The target is a DUF982 domain-containing protein from Kaistia.

Target sequence: MNHKFAPVYLWNSDGKQFAVSDVLRVAKWLTELWPAEYRGTDRHIEAMEICLLELEGNATPDDVRALFVEAAFEADLLAVDLLA

Starting minibinder sequence: MSLRELKAKRIREGLPIVVEAFENGTASERERVIKRVMDFLKPLKKARSEKEIQLLAEALKEALSQ

Modelled complex:
């Protein structure tokens, strides 16, 4: 059950940063915490689908990370540059 | 509501079911839940009407009831 990847940092509405480093946490962000304006976009749908593929064993955690980053960027949630 | 938005809504409803099975279920429960949700998602991508989507959602609910 090693569904982990290098952290992605996001803003919440309070201006605090949260680190997301596993597929289950990604899934909760995409379904429970996602801004309404960006629900149902292609990026949002792709990110939810890749979570399910990874949990099924047909994608890697890094596949999820990549698509989650694209969805978070579209939704203006990305807190920091991913490279230092 | 467009077909894409309906499909997105159904995916948003299905994904938490899988997450709960991963957090709180046994290994066999996780495998059953994932398979049933994925069996729903694959034809969902090909669905061409609201009625097809509704029938798939009803079949998933039945498959998940024990």
């Amino acid at each position: 059950m090693n569904h982990k990847f290098a952290p992605v940092y996001l803003w919440n509405s309070d201006g605090k940063q949260f680190a997301v480093s596993d597929v289950l946490r990604v899934a909760k962000w995409l379904t429970e915490l996602w801004p309404a304006e960006y629900r149902g976009t292609d990026r949002h749908i792709e990110a939810m689908e890749i979570c399910l593929l990874e949990l099924e064993g047909n994608a890697t955690p890094d596949d999820v990370r990549a698509l989650f980053v694209e969805a978070a960027f579209e939704a203006d949630l990305l807190a920091v540059d991913l490279l230092a | 509501m467009s077909l894409r938005e309906l499909k997105a809504k159904r995916i948003r409803e299905g994904l938490p079911i899988v997450v709960e099975a991963f957090e709180n279920g046994t290994a066999s429960e996780r495998e059953r839940v994932i398979k049933r949700v994925m069996d729903f998602l694959k034809p969902l991508k090909k669905a061409r009407s609201e009625k097809e989507i509704q029938l798939l959602a009803e079949a998933l609910k039945e498959a998940l009831s024990q």

All structures and binding outcomes described here were predicted by computer, and none was measured in an experiment.

The first variant made the edits A8->Q, I11->V and K45->N in the starting binder, which served as the template, the best design so far. Binder A8 had rested against target I45, and I11 against target M48 and E49, while K45 only grazed target E49. The variant was predicted to bind much more weakly and could not be placed reliably on the target. Glutamine may have crowded a spot suited to alanine, or the shorter valine may have left target M48 less covered.

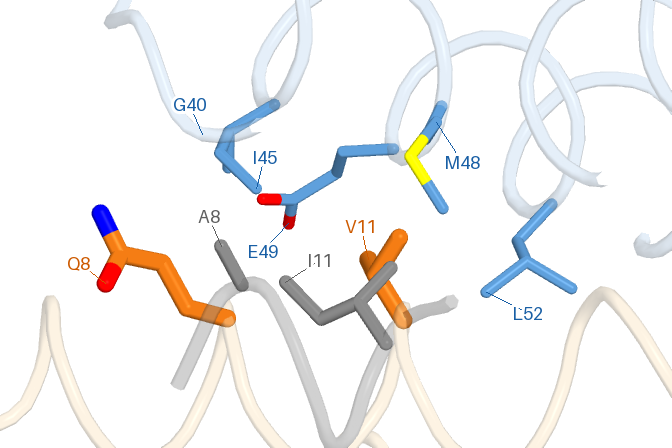
Binder edits I11->V and A8->Q near target I45, M48 and E49, with old side chains in gray, new ones in orange and target residues in blue. Throughout, dashed lines are the polar contacts of just the one model drawn; the text follows the consensus of the predictions, so the two can differ.

The second variant combined F22->L with E23->F. Binder F22 had lain against target H3, L24 and L55, and E23 had formed a salt bridge with target K28. Predicted affinity decreased sharply, and no dependable arrangement of the complex emerged. Shrinking a hydrophobic contact and removing a charge pair could each have contributed.

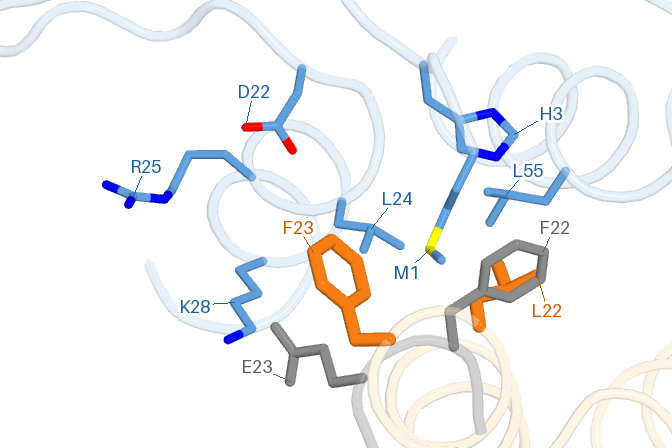
Binder edits F22->L and E23->F, overlaid on the template's pose, near target H3, L24, K28 and L55.

Next came L15->N and L41->V. Binder L15, on helix 1, had nestled among target A27, T31, M48, C51 and L52, whereas L41, on helix 2, only brushed target L52. Predicted binding was far weaker, with the binder's position left uncertain. A polar amide would probably find few hydrogen-bond partners in this largely nonpolar patch, although the valine's effect could not be separated out.

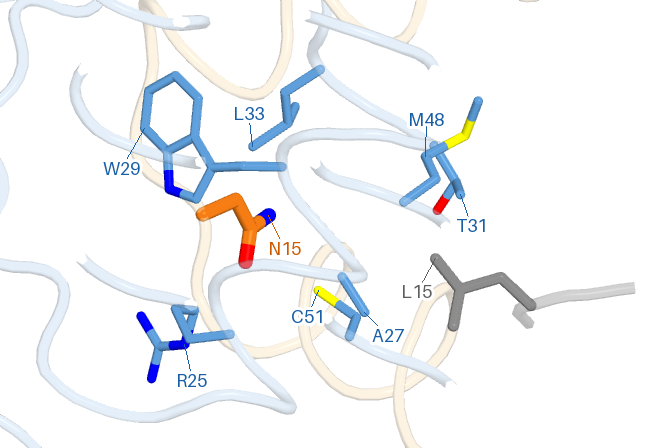
Binder edit L15->N, overlaid on the template's pose, near target A27, T31, M48 and C51.

The fourth variant paired F22->W, at the binder's contact with target H3, L24 and L55, with K45->H, at its light contact with target E49. It was predicted to bind much more weakly. The model was too uncertain to show new contacts. Tryptophan is aromatic like phenylalanine, but its larger ring system may not have fitted the same space.

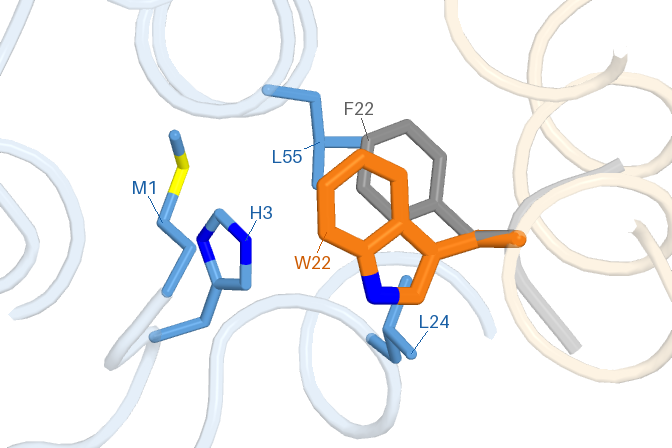
Binder edit F22->W near target M1, H3, L24 and L55.

The edits E23->M, M38->L and L41->W were then tried together. Binder E23 had paired with target K28, M38 had leaned on target L52 and E56, and L41 had just reached target L52. Predicted affinity decreased greatly, and the complex had no trustworthy geometry. Neutral methionine could not keep the salt bridge, and a branched leucine and a bulky tryptophan may have changed how helix 2 sat on the target.

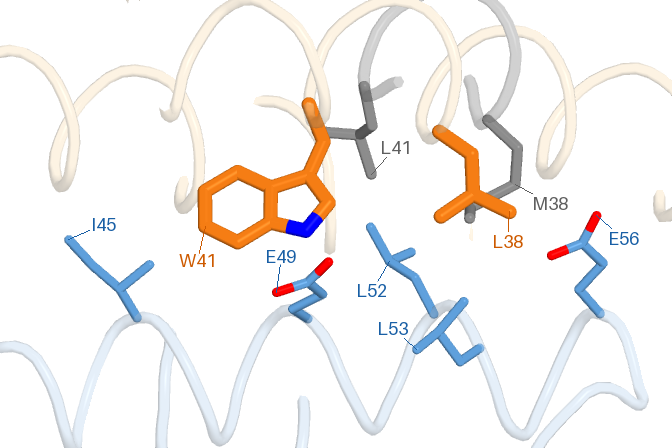
Binder edits M38->L and L41->W near target E49, L52, L53 and E56.

The sixth variant carried F22->V and V37->I. Binder F22 had covered target H3, L24 and L55, and V37 had touched target L52. Predicted binding was much weaker, again without a reliable placement. Valine was probably too short to span the surface that the ring had covered. Leucine, tryptophan and valine at position 22 had now all accompanied large losses, suggesting a preference for phenylalanine, though none was tested alone.

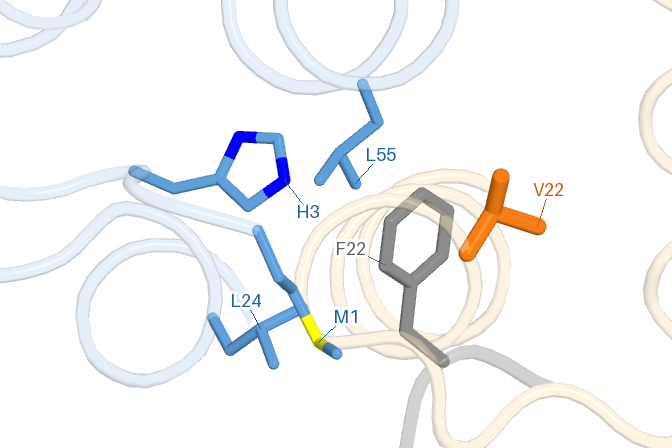
Binder edit F22->V, overlaid on the template's pose, near target H3, L24 and L55.

Another variant brought together I11->V, E23->D and R30->E. Binder I11 had contacted target M48 and E49, E23 had bridged to target K28, and R30 had no lasting target partner. The variant was predicted to bind far more weakly, and its contacts could not be assigned. The edits at 11 and 23 each preserved chemical character while removing a carbon, so reach may have mattered. The charge reversal at 30 might also have disturbed the binder itself.

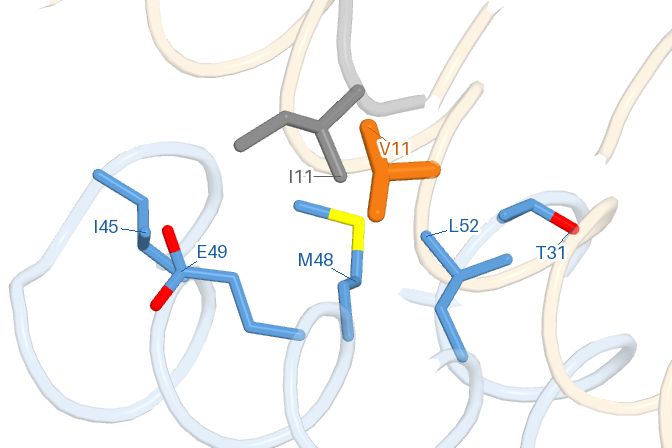
Binder edit I11->V, overlaid on the template's pose, near target I45, M48, E49 and L52.

The eighth variant introduced L15->K and K45->E. Binder L15 had occupied the patch around target A27, M48 and L52, and K45 had skimmed target E49. Predicted affinity decreased steeply, leaving no clear bound arrangement. Burying lysine's charge in that patch would probably be costly, as with the polar asparagine earlier, and the new glutamate may have repelled target E49.

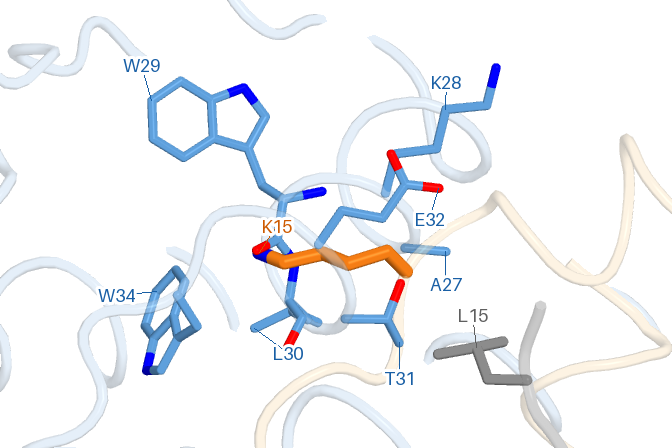
Binder edit L15->K, overlaid on the template's pose, near target A27, K28, L30 and T31.

The ninth variant made A8->I, where the binder met target I45, and E23->T, where it paired with target K28. Predicted binding was far weaker, and the model did not settle on a dependable complex. Isoleucine, like glutamine, may have been too large for position 8. Threonine also lacked glutamate's charge and is less suited to a helix.

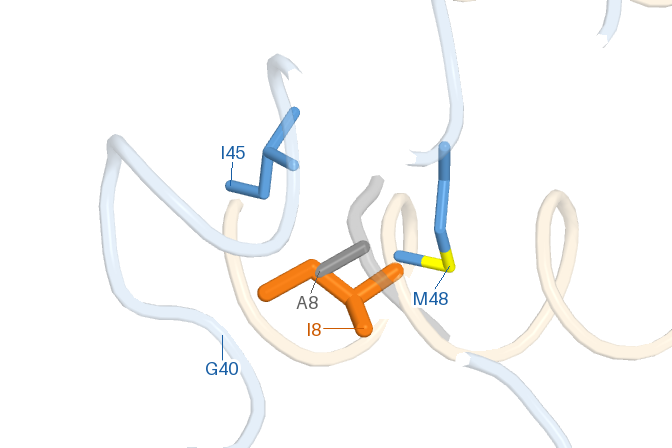
Binder edit A8->I near target G40, I45 and M48.

The starting design, still the template, next received P43->K, K45->H and Q54->N. Binder K45 had made only glancing contact with target E49, and neither P43 nor Q54 had consistently touched the target. This variant was predicted to bind more tightly and became the template. Binder H45 formed a hydrogen bond to target E49, while K43 and N54 found no steady partners. The new bond may have helped, as may removing a proline from helix 2. Since K45->H had also appeared in the fourth variant, it did not guarantee a gain, and F22->W became the likelier cause of that earlier loss.

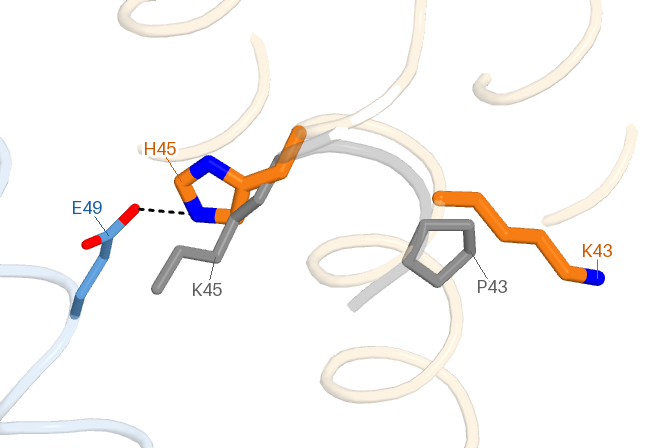
Binder edits K45->H and P43->K, shown with target E49.

The eleventh variant added R4->H and A27->Q to the binder. In the template, R4 had formed a salt bridge with target D42, and binder A27 had made no regular target contact. Predicted affinity increased, and both edits were carried forward. Binder H4 made a hydrogen bond to the backbone of target G40 and rested on target I45, as arginine had in the starting design, while Q27 gained no stable contact. A compact polar ring may have suited this junction of loop and helix, although an indirect contribution from Q27 remained possible.

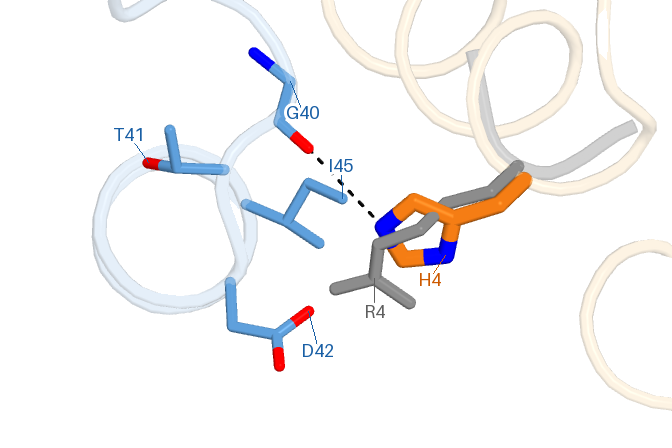
Binder edit R4->H near target G40, T41, D42 and I45.

The next variant combined I11->M and R12->Q. Binder I11 had lain against target M48 and E49, and R12 against target T31, R39 and M48. Predicted binding was much weaker, so the template stood. Binder M11 kept isoleucine's partners and added target I45, while Q12 touched target H44 and M48. Elsewhere, binder L41 settled onto target L52, but V18 left target L55 and H45 lost its hydrogen bond to target E49. The edits appeared to have shifted the wider interface at a cost that the added contacts did not repay.

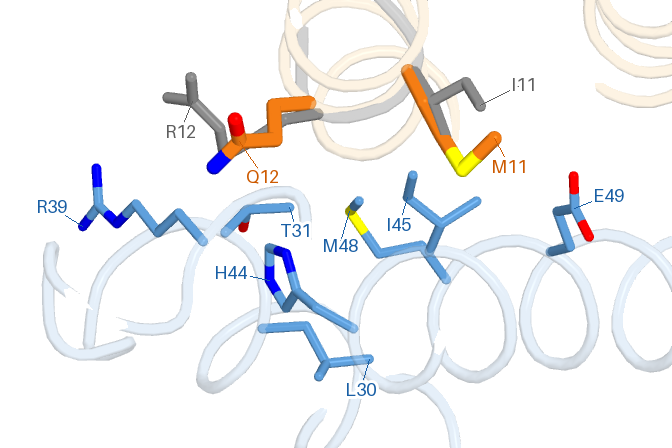
Binder edits R12->Q and I11->M near target T31, R39, H44, I45, M48 and E49.

The thirteenth variant contained P16->A and L41->I. Binder P16 had sat against target T31, and L41 had lightly touched target E49 and L52. The variant was predicted to bind more tightly and became the new template. Both new residues kept their predecessors' contacts. Binder E23 gained packing against target K28, whereas binder R12, V18 and V37 lost contact with target R39, L55 and L52, respectively. These contacts did not explain the gain. One possibility was that alanine steadied helix 1 by restoring the backbone hydrogen bond that proline cannot donate.

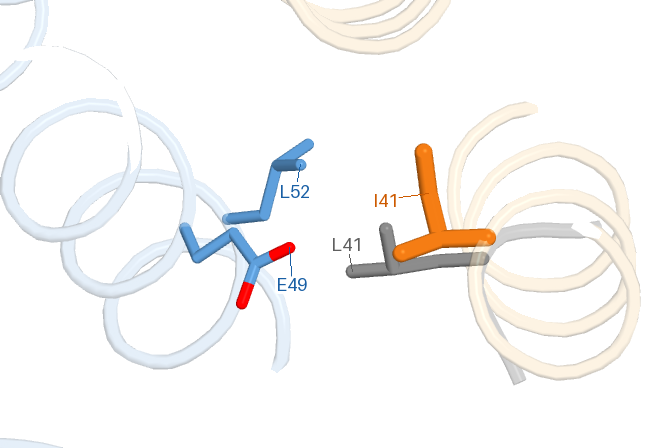
Binder edit L41->I near target E49 and L52.

The edits I11->Y and F22->P followed. Binder I11 had met target M48 and E49, and F22 had rested on target L24 and L55. Predicted affinity decreased sharply, with no credible placement of the binder. Tyrosine may have been too bulky at 11, while proline removed the aromatic contact at 22 and probably distorted the helix.

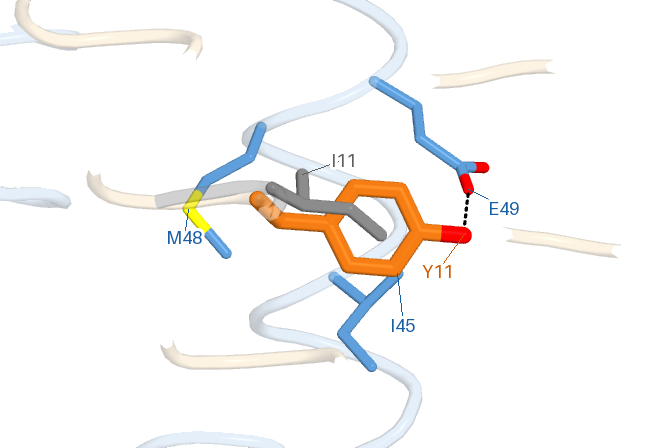
Binder edit I11->Y near target I45, M48 and E49.

The fifteenth variant made R12->P and M38->V in the same template. Binder R12 had touched target T31 and M48, and M38 had stretched across target L52, L53 and E56. Predicted binding was weaker, and the edits were dropped. Binder P12 retained arginine's partners, but V38 reached only target E56. Binder H4 lost its hydrogen bond to target G40, A8 left target I45, and I11 exchanged target E49 for I45. Valine was probably too short to cover the target leucines, and proline may have bent the early turns of helix 1.

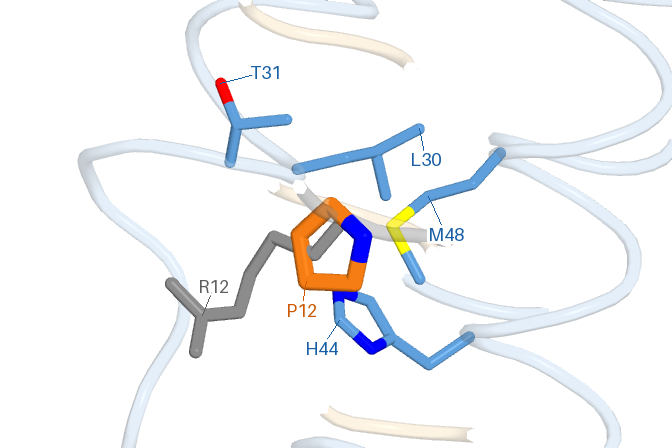
Binder edit R12->P near target L30, T31, H44 and M48.

The sixteenth variant paired L15->I with A16->E. Binder L15 had contacted target A27, T31, M48, C51 and L52, and A16 had touched target T31. The variant was predicted to bind more weakly and was not kept. Binder E16 still met target T31, but I15 no longer reached target A27 or C51. Isoleucine branches closer to the backbone than leucine and may have filled the patch less completely, though the added charge at 16 could also have mattered.

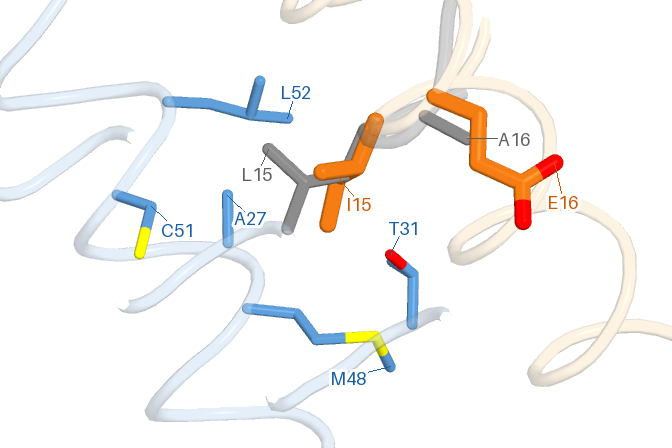
Binder edits L15->I and A16->E near target A27, T31, M48, C51 and L52.

The best design overall was the thirteenth variant, which carried R4->H, P16->A, A27->Q, L41->I, P43->K, K45->H and Q54->N. It was predicted to bind much more tightly than the starting binder, and its interface was modelled with confidence.

Final sequence: MSLHELKAKRIREGLAIVVEAFENGTQSERERVIKRVMDFIKKLHKARSEKEINLLAEALKEALSQ

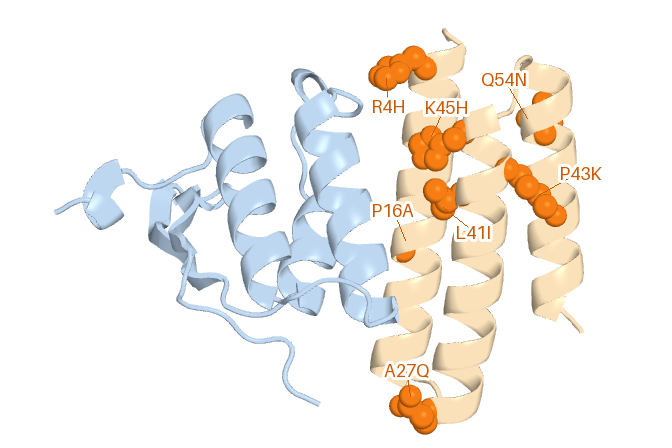
The whole final complex, with the target in pale blue, the binder in pale orange and the side chains that differ from the start as orange spheres.

Taken together, the predictions favored a binder that laid closely fitted nonpolar side chains along the target's helices, although every variant combined edits and individual preferences remained inferences. Binder helix 1 carried most of the interface. The favored residues were a small alanine at 8 against target I45, isoleucine at 11 against target M48 and E49, leucine at 15 in the patch around target A27, M48 and C51, and phenylalanine at 22 over target L24 and L55. On helix 2, a long methionine at 38 covered target L52, L53 and E56. Binder R12 and A16 added packing, as did V18, V19 and I34, which were never varied.

Around this core, the predictions favored matched polar partners: histidine at binder position 4 for the backbone of target G40, glutamate at 23 for target K28, and histidine at 45 for target E49. They disfavored polar or charged residues at 15, added bulk at 8, changes of size or shape at 11, 15, 22 and 38, loss of the glutamate at 23, and proline within the binding helices.